# Fitting a nanobody to an XRE family regulator

A glutamate, set in a helix beside a phenylalanine, places a negative charge among the hydrophobic side chains of one site on the target, an XRE family transcriptional regulator from Mycobacteriaceae. Every structure and binding outcome here is computed rather than measured.

Target sequence: MTTTHAPTHAPADFAPIHPGEILLTEFLEPLGITQYRIAKAIGVPARRINEIVHGKRAITADTALRLSRALGLSDMFWVNMQAQYDADIARDHLAARLDAINNMVPINSGD

Starting nanobody: QVKLEESGGGSVQTGGSLRLTCAASGRYFDFYHFGWFRQAPGKEREFVSGISNDGSITGYADSVKGRFTISRDNAKNTVDLQMNSLKPEDTAIYYCAATAIPLGLDRPESFKYWGQGTQVTVSS

Here is the predicted structure of the unmutated complex.
Amino acid sequence: MTTTHAPTHAPADFAPIHPGEILLTEFLEPLGITQYRIAKAIGVPARRINEIVHGKRAITADTALRLSRALGLSDMFWVNMQAQYDADIARDHLAARLDAINNMVPINSGD
Amino acid sequence: QVKLEESGGGSVQTGGSLRLTCAASGRYFDFYHFGWFRQAPGKEREFVSGISNDGSITGYADSVKGRFTISRDNAKNTVDLQMNSLKPEDTAIYYCAATAIPLGLDRPESFKYWGQGTQVTVSS
Repeated sequence: MTTTHAPTHAPADFAPIHPGEILLTEFLEPLGITQYRIAKAIGVPARRINEIVHGKRAITADTALRLSRALGLSDMFWVNMQAQYDADIARDHLAARLDAINNMVPINSGD
Repeated sequence: QVKLEESGGGSVQTGGSLRLTCAASGRYFDFYHFGWFRQAPGKEREFVSGISNDGSITGYADSVKGRFTISRDNAKNTVDLQMNSLKPEDTAIYYCAATAIPLGLDRPESFKYWGQGTQVTVSS
């Protein structure tokens, strides 16, 4: 039996947003930075940026650090964004399987 | 990508207090910086207060320093503005705003997402 508490993840009506969509709509477009310019600035192929903003490619740690530096963000900004997205996607797929996993490190709760 | 809804507005007498709440729906609340702005009749929208995404940096307009306190609660996905010692000059529509970009947070044009606004009226 699952707990009666609310789930630990976002409500079902808010699908996970790919970090590439955040990059495009929250940074590149408002700052007037083209995909070509950011790719050139961080030394990656333009196709990689294109695939990222279209949600076809994950932001790897290498690319994440480069993007953070180019955009004046903390080194972990894109790393954390991608990790959260991956966890949200995995949680949606695993749902009941996660609920079936018993805690192997019990605290003395008595329940 | 976030939707914002303000609540807690209303009418109070001079010297009174109100607490405004900005409820954010959507994912990734903790990546956004938030600001409170206000617009009085016949005036341009002006900065009131701001808070960084991790809550470590807060800012206030000179006219509200010492009277207003901004806070955020990442568990509830809310940003609050506690307004004490209210004056008739504080009468305005108050807006919550959010942005991922940490630049120019005291300017309305730096914010992408806006709430609908909540009216605050302070009578003599």

Numbering runs sequentially along each chain, without an antibody scheme. Each mutant is compared with the template, the best design so far. The first template is the starting nanobody, which the prediction cannot place confidently on the target.

## 1. Y113R

Problem: What does Y113R, trading an aromatic ring for a positive charge in the binder's CDR3 loop, do?

Solution: The mutant ranks worse and is dropped. Neither version has a reliable pose, so contacts cannot explain the difference.

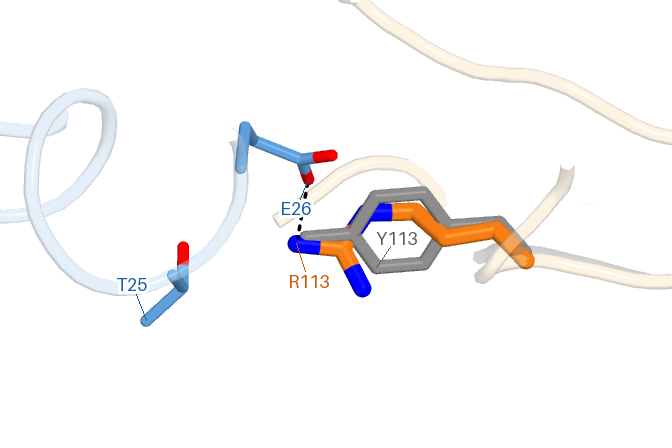
Y113R near target T25 and E26, with the old binder laid onto the new pose; the old side chain is gray, the new one orange and target residues blue. Each close-up shows one of several predicted models, with close polar atoms joined by dashes; a bond that most other predictions lack is treated as absent in the text.

## 2. G26R

Problem: How does G26R, replacing a flexible CDR1 glycine with a long, charged arginine, fare?

Solution: Predicted affinity is about the same. The binder's placement remains uncertain, and the template keeps its glycine.

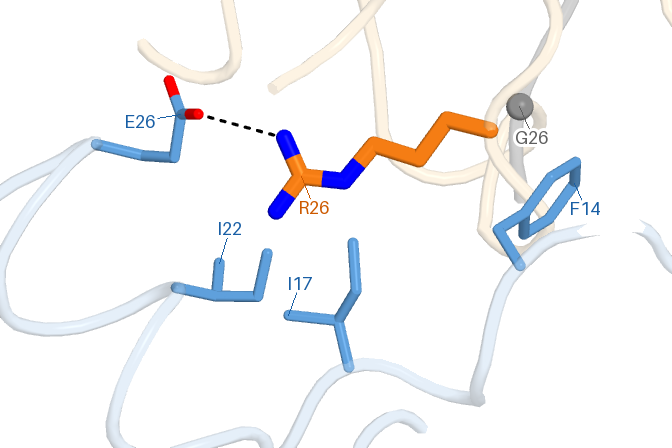
G26R with target F14, I17, I22 and E26.

## 3. K112A

Problem: What follows when K112A cuts a CDR3 lysine back to a methyl group?

Solution: The predicted effect is negative, so lysine stays. Its charge or reach may matter, but neither design docks clearly enough to tell.

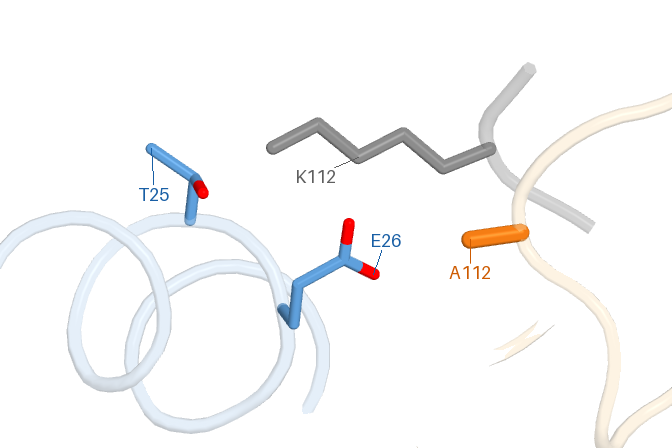
K112A with target T25 and E26.

## 4. F31N

Problem: What happens when F31N puts a small polar amide in place of a CDR1 ring?

Solution: It comes out behind in the prediction and is set aside. Losing hydrophobic surface is a possible cause, though there is no trustworthy pose to check.

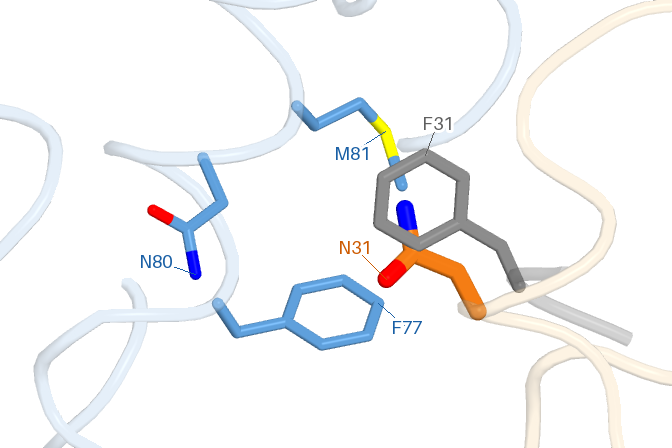
F31N with target F77, N80 and M81.

## 5. I57T

Problem: Does I57T, a smaller and more polar branched residue in CDR2, change anything?

Solution: The ranking hardly moves. The binding arrangement is still unresolved, and isoleucine remains.

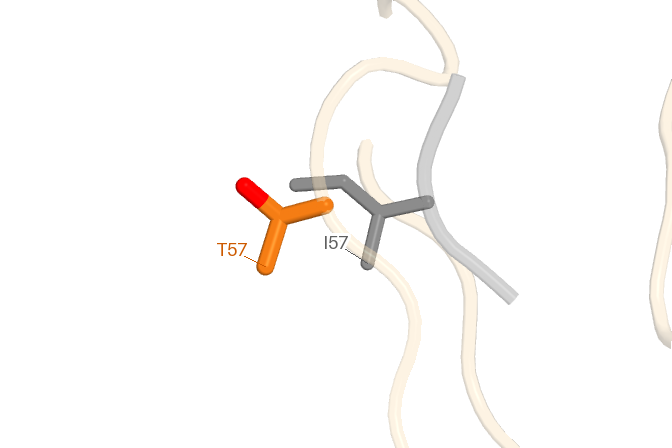
I57T, with no target residue close enough to draw.

## 6. P102Q

Problem: How does CDR3 respond to P102Q, which removes proline's backbone constraint?

Solution: The result is a predicted loss, and proline is retained. A looser loop could be responsible, but with both poses uncertain this is conjecture.

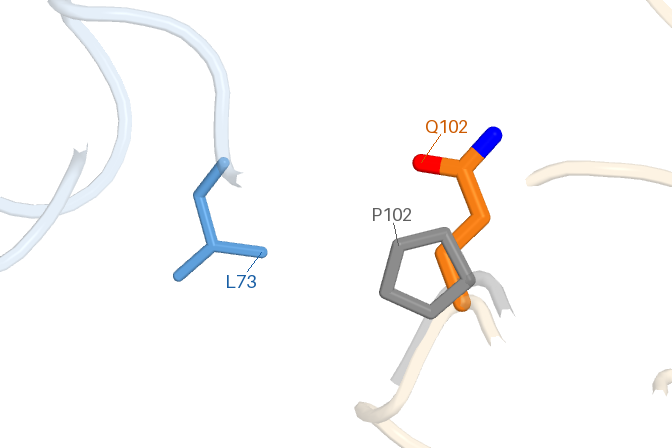
P102Q with target L73.

## 7. Y32Q

Problem: What comes of Y32Q, which leaves this CDR1 position polar but no longer aromatic?

Solution: Predicted affinity is lower, so the template stands. Neither design offers dependable contacts that would say why.

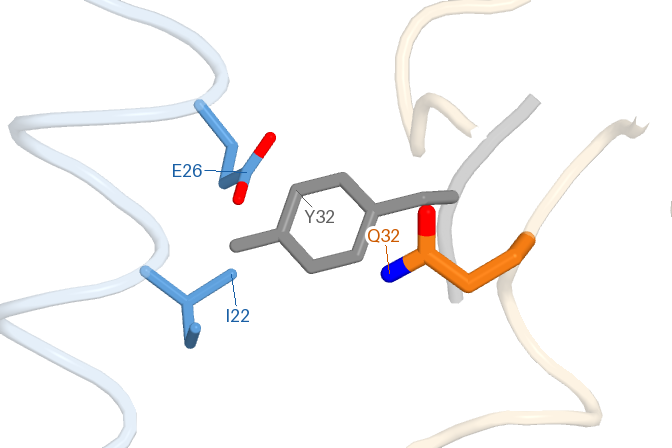
Y32Q with target I22 and E26.

## 8. H33N

Problem: What does H33N, exchanging histidine's ring for a smaller amide in CDR1, do?

Solution: The mutant comes out far ahead in the prediction and becomes the template. The binder now takes a defined pose, yet its N33 makes no consistent contact with the target. The benefit may be indirect, perhaps through the arrangement of nearby loops.

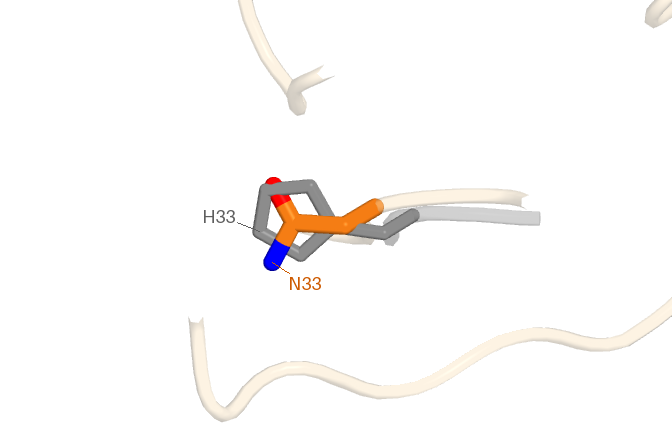
H33N, with no target residue close enough to draw.

## 9. A100G

Problem: How much difference does A100G, removing a single methyl group from CDR3, make?

Solution: It brings a large predicted loss and is discarded. The binder's A100 rests against target F27, whereas the glycine mutant has no reliable pose. That small hydrophobic contact may help seat the loop, and glycine may also make the backbone too flexible.

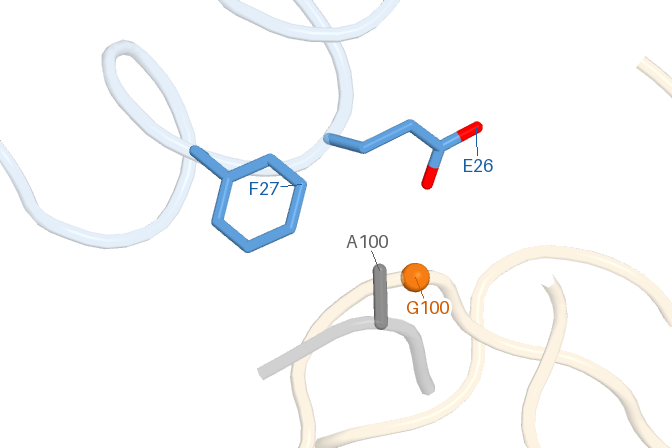
A100G with target E26 and F27.

## 10. T58S

Problem: What about T58S, which keeps a CDR2 hydroxyl but drops the neighbouring methyl?

Solution: The predicted effect is neutral, and threonine stays. Neither side chain holds a lasting contact with the target, which probably explains the indifference.

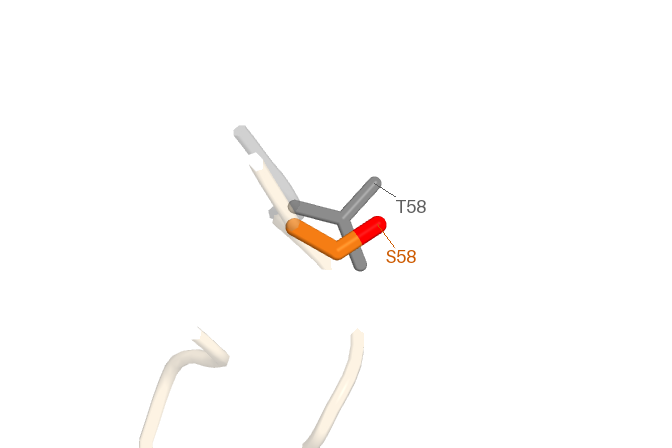
T58S, with no target residue close enough to draw.

## 11. N53L

Problem: How does N53L, swapping a CDR2 amide for a similarly sized hydrocarbon, fare?

Solution: It ranks about level and is not adopted. The binder's N53 only grazes target F77, while leucine packs against that ring. Meanwhile binder R27 loses its packing with target F14, so the two changes may offset each other.

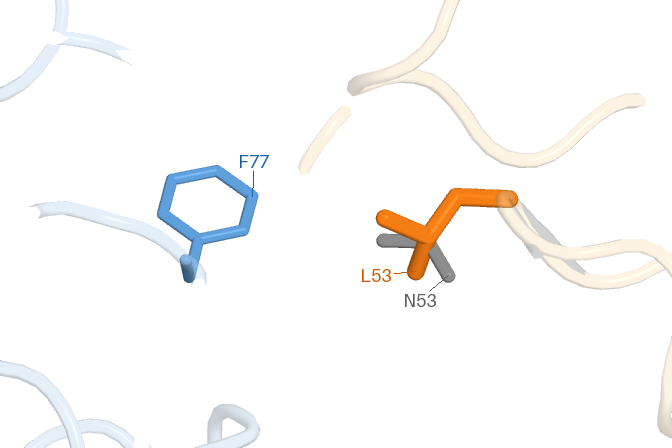
N53L near target F77, with the old binder laid onto the new pose.

## 12. Y113L

Problem: What happens when Y113L replaces the CDR3 tyrosine with leucine?

Solution: Predicted affinity is far lower, so tyrosine remains. In the template, binder Y113 both lies against target E26 and hydrogen-bonds to it. With leucine, which has no hydroxyl, the pose becomes uncertain. Since arginine also ranked worse earlier, the site seems to favor a ring combined with a hydrogen-bond donor.

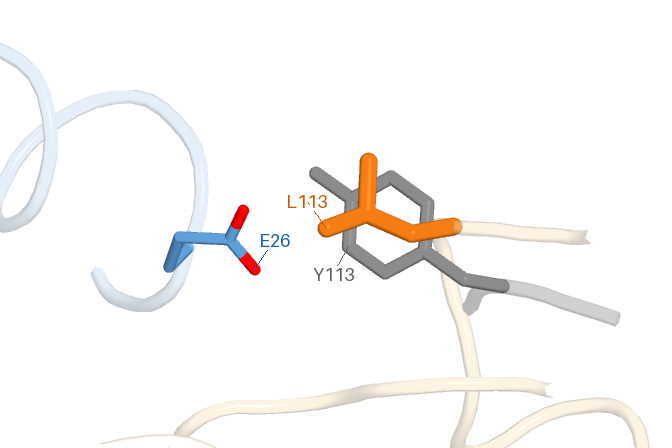
Y113L with target E26.

## 13. D30E

Problem: What is the effect of D30E, lengthening an acidic CDR1 side chain by one carbon?

Solution: The predicted effect is positive, and this mutant is the new template. The binder's D30 has no stable partner on the target, but E30 hydrogen-bonds to target Q84. The extra length probably brings the carboxylate within reach of that amide. The gain comes even though binder R27 stops packing against target F14.

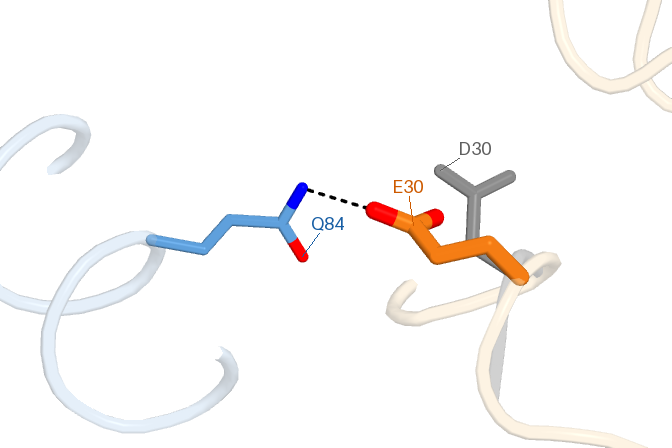
D30E with target Q84.

## 14. K112Y

Problem: What follows when K112Y puts a neutral aromatic side chain in place of the CDR3 lysine?

Solution: The mutant ranks worse and is rejected. Binder K112 forms a salt bridge with target E26 and a hydrogen bond to the backbone of T25. Tyrosine keeps neither, merely brushing target H5 as the pose shifts. Alanine also fell behind here, suggesting that a long, positively charged side chain suits this position.

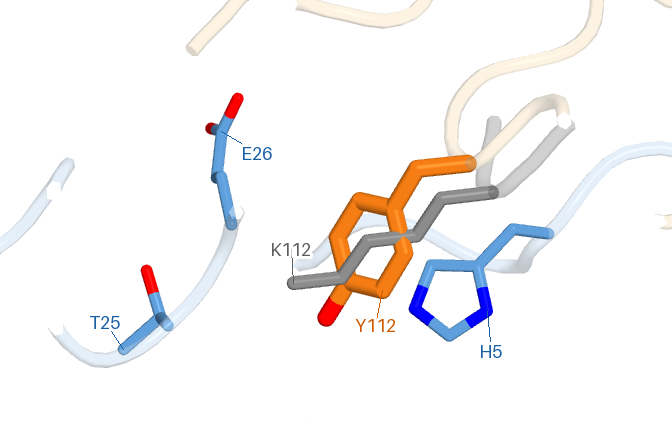
K112Y with target H5, T25 and E26.

## 15. Y28H

Problem: How does Y28H, a smaller and more polar ring in CDR1, compare?

Solution: It comes out far behind in the prediction, and tyrosine is kept. Binder Y28 hydrogen-bonds to the backbone of target I17 and packs against I17, I22, M81 and Q84. Histidine preserves the hydrogen bond but loses I22 and M81, and binder R27 stops packing against I17. Filling this hydrophobic patch appears to matter beyond the hydrogen bond alone.

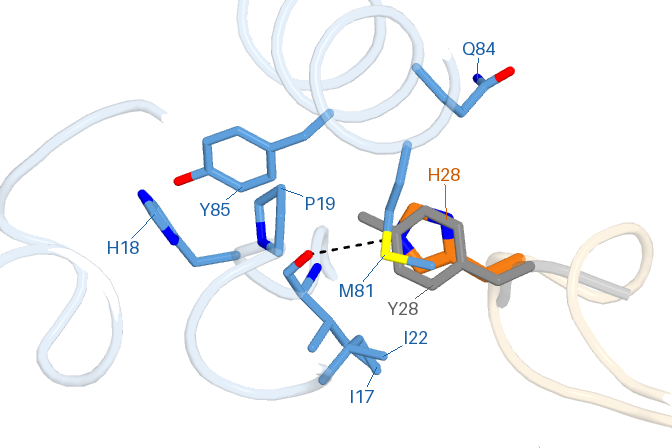
Y28H with target I17, I22, M81, Q84 and their neighbours.

## 16. A100M

Problem: What does A100M, introducing a long, flexible, nonpolar side chain into CDR3, do?

Solution: It yields a predicted gain and takes over as the template. Binder A100 packs against target E26 and F27; methionine keeps these and also reaches I22 and M81. Binder Y32 gives up its hydrogen bond and packing with E26, a cost the added hydrophobic contact apparently outweighs. Together with the glycine result, this suggests a space that rewards filling.

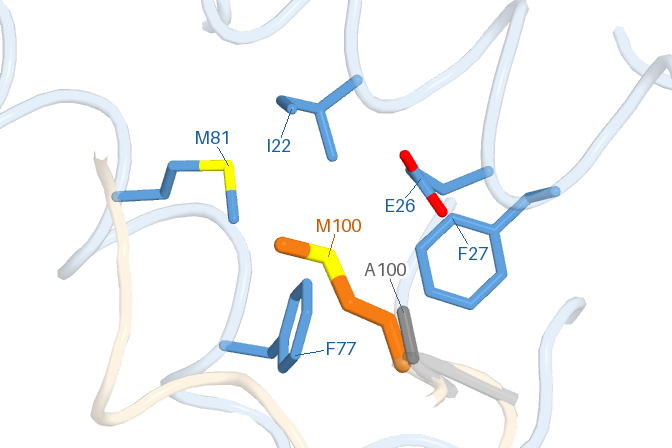
A100M with target I22, E26, F27, F77 and M81.

## 17. Y32F

Problem: What changes when Y32F removes the hydroxyl from this CDR1 ring?

Solution: Predicted affinity is essentially unchanged, and the template is retained. Binder Y32 by now only skims target E26, and phenylalanine makes no persistent contact, so the hydroxyl seems dispensable. Elsewhere, binder Q1 trades hydrogen bonds with target E21 and E26 for packing against I22 and E26, and binder K112 gains packing with E26.

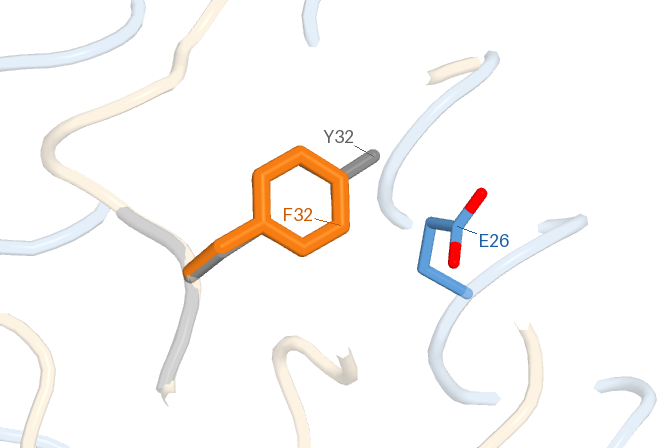
Y32F with target E26.

## The best design

The best design carries H33N, D30E and A100M. It ranks far better than the starting nanobody, and its predicted interface is confident.

Final nanobody: QVKLEESGGGSVQTGGSLRLTCAASGRYFEFYNFGWFRQAPGKEREFVSGISNDGSITGYADSVKGRFTISRDNAKNTVDLQMNSLKPEDTAIYYCAATMIPLGLDRPESFKYWGQGTQVTVSS

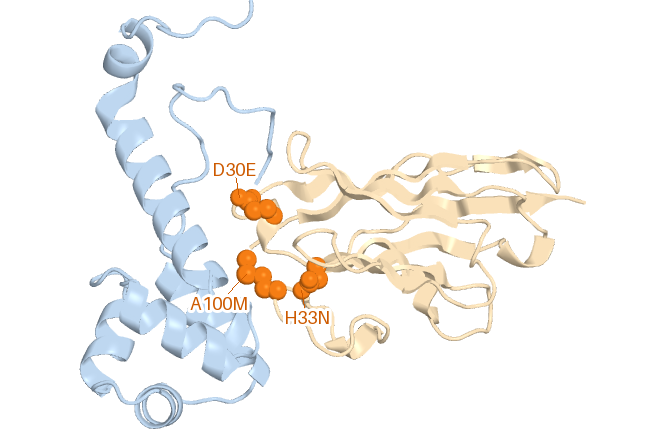
The final complex, with the target pale blue, the binder pale orange and side chains that differ from the start as orange spheres.

## What this target wants from a binder

The predictions favor filling the hydrophobic surface around target I22, F27 and M81, with a large aromatic ring at binder position 28 and a long nonpolar side chain at 100. Binder F31 extends the packing to target F77 and N80, I101 to L31, and P102 to L73.

They also favor matched polar partners. Target E26 takes a positive charge from binder K112 and a hydrogen bond from Y113, while target Q84 is reached by glutamate at binder position 30. Binder R27 forms a salt bridge with target D88, and Q1 hydrogen-bonds to target E21 and T25, though neither binder position was varied. Asparagine is strongly preferred to histidine at binder position 33, despite having no steady target contact.

In the binder, the predictions argue against shrinking positions 28 or 100, removing the charge at 112, or replacing Y113 with leucine or arginine. Polar amides at 31, 32 and 102 also fare worse, although they were tried only while the pose was uncertain. The CDR2 changes tested make little predicted difference, even when one adds a contact.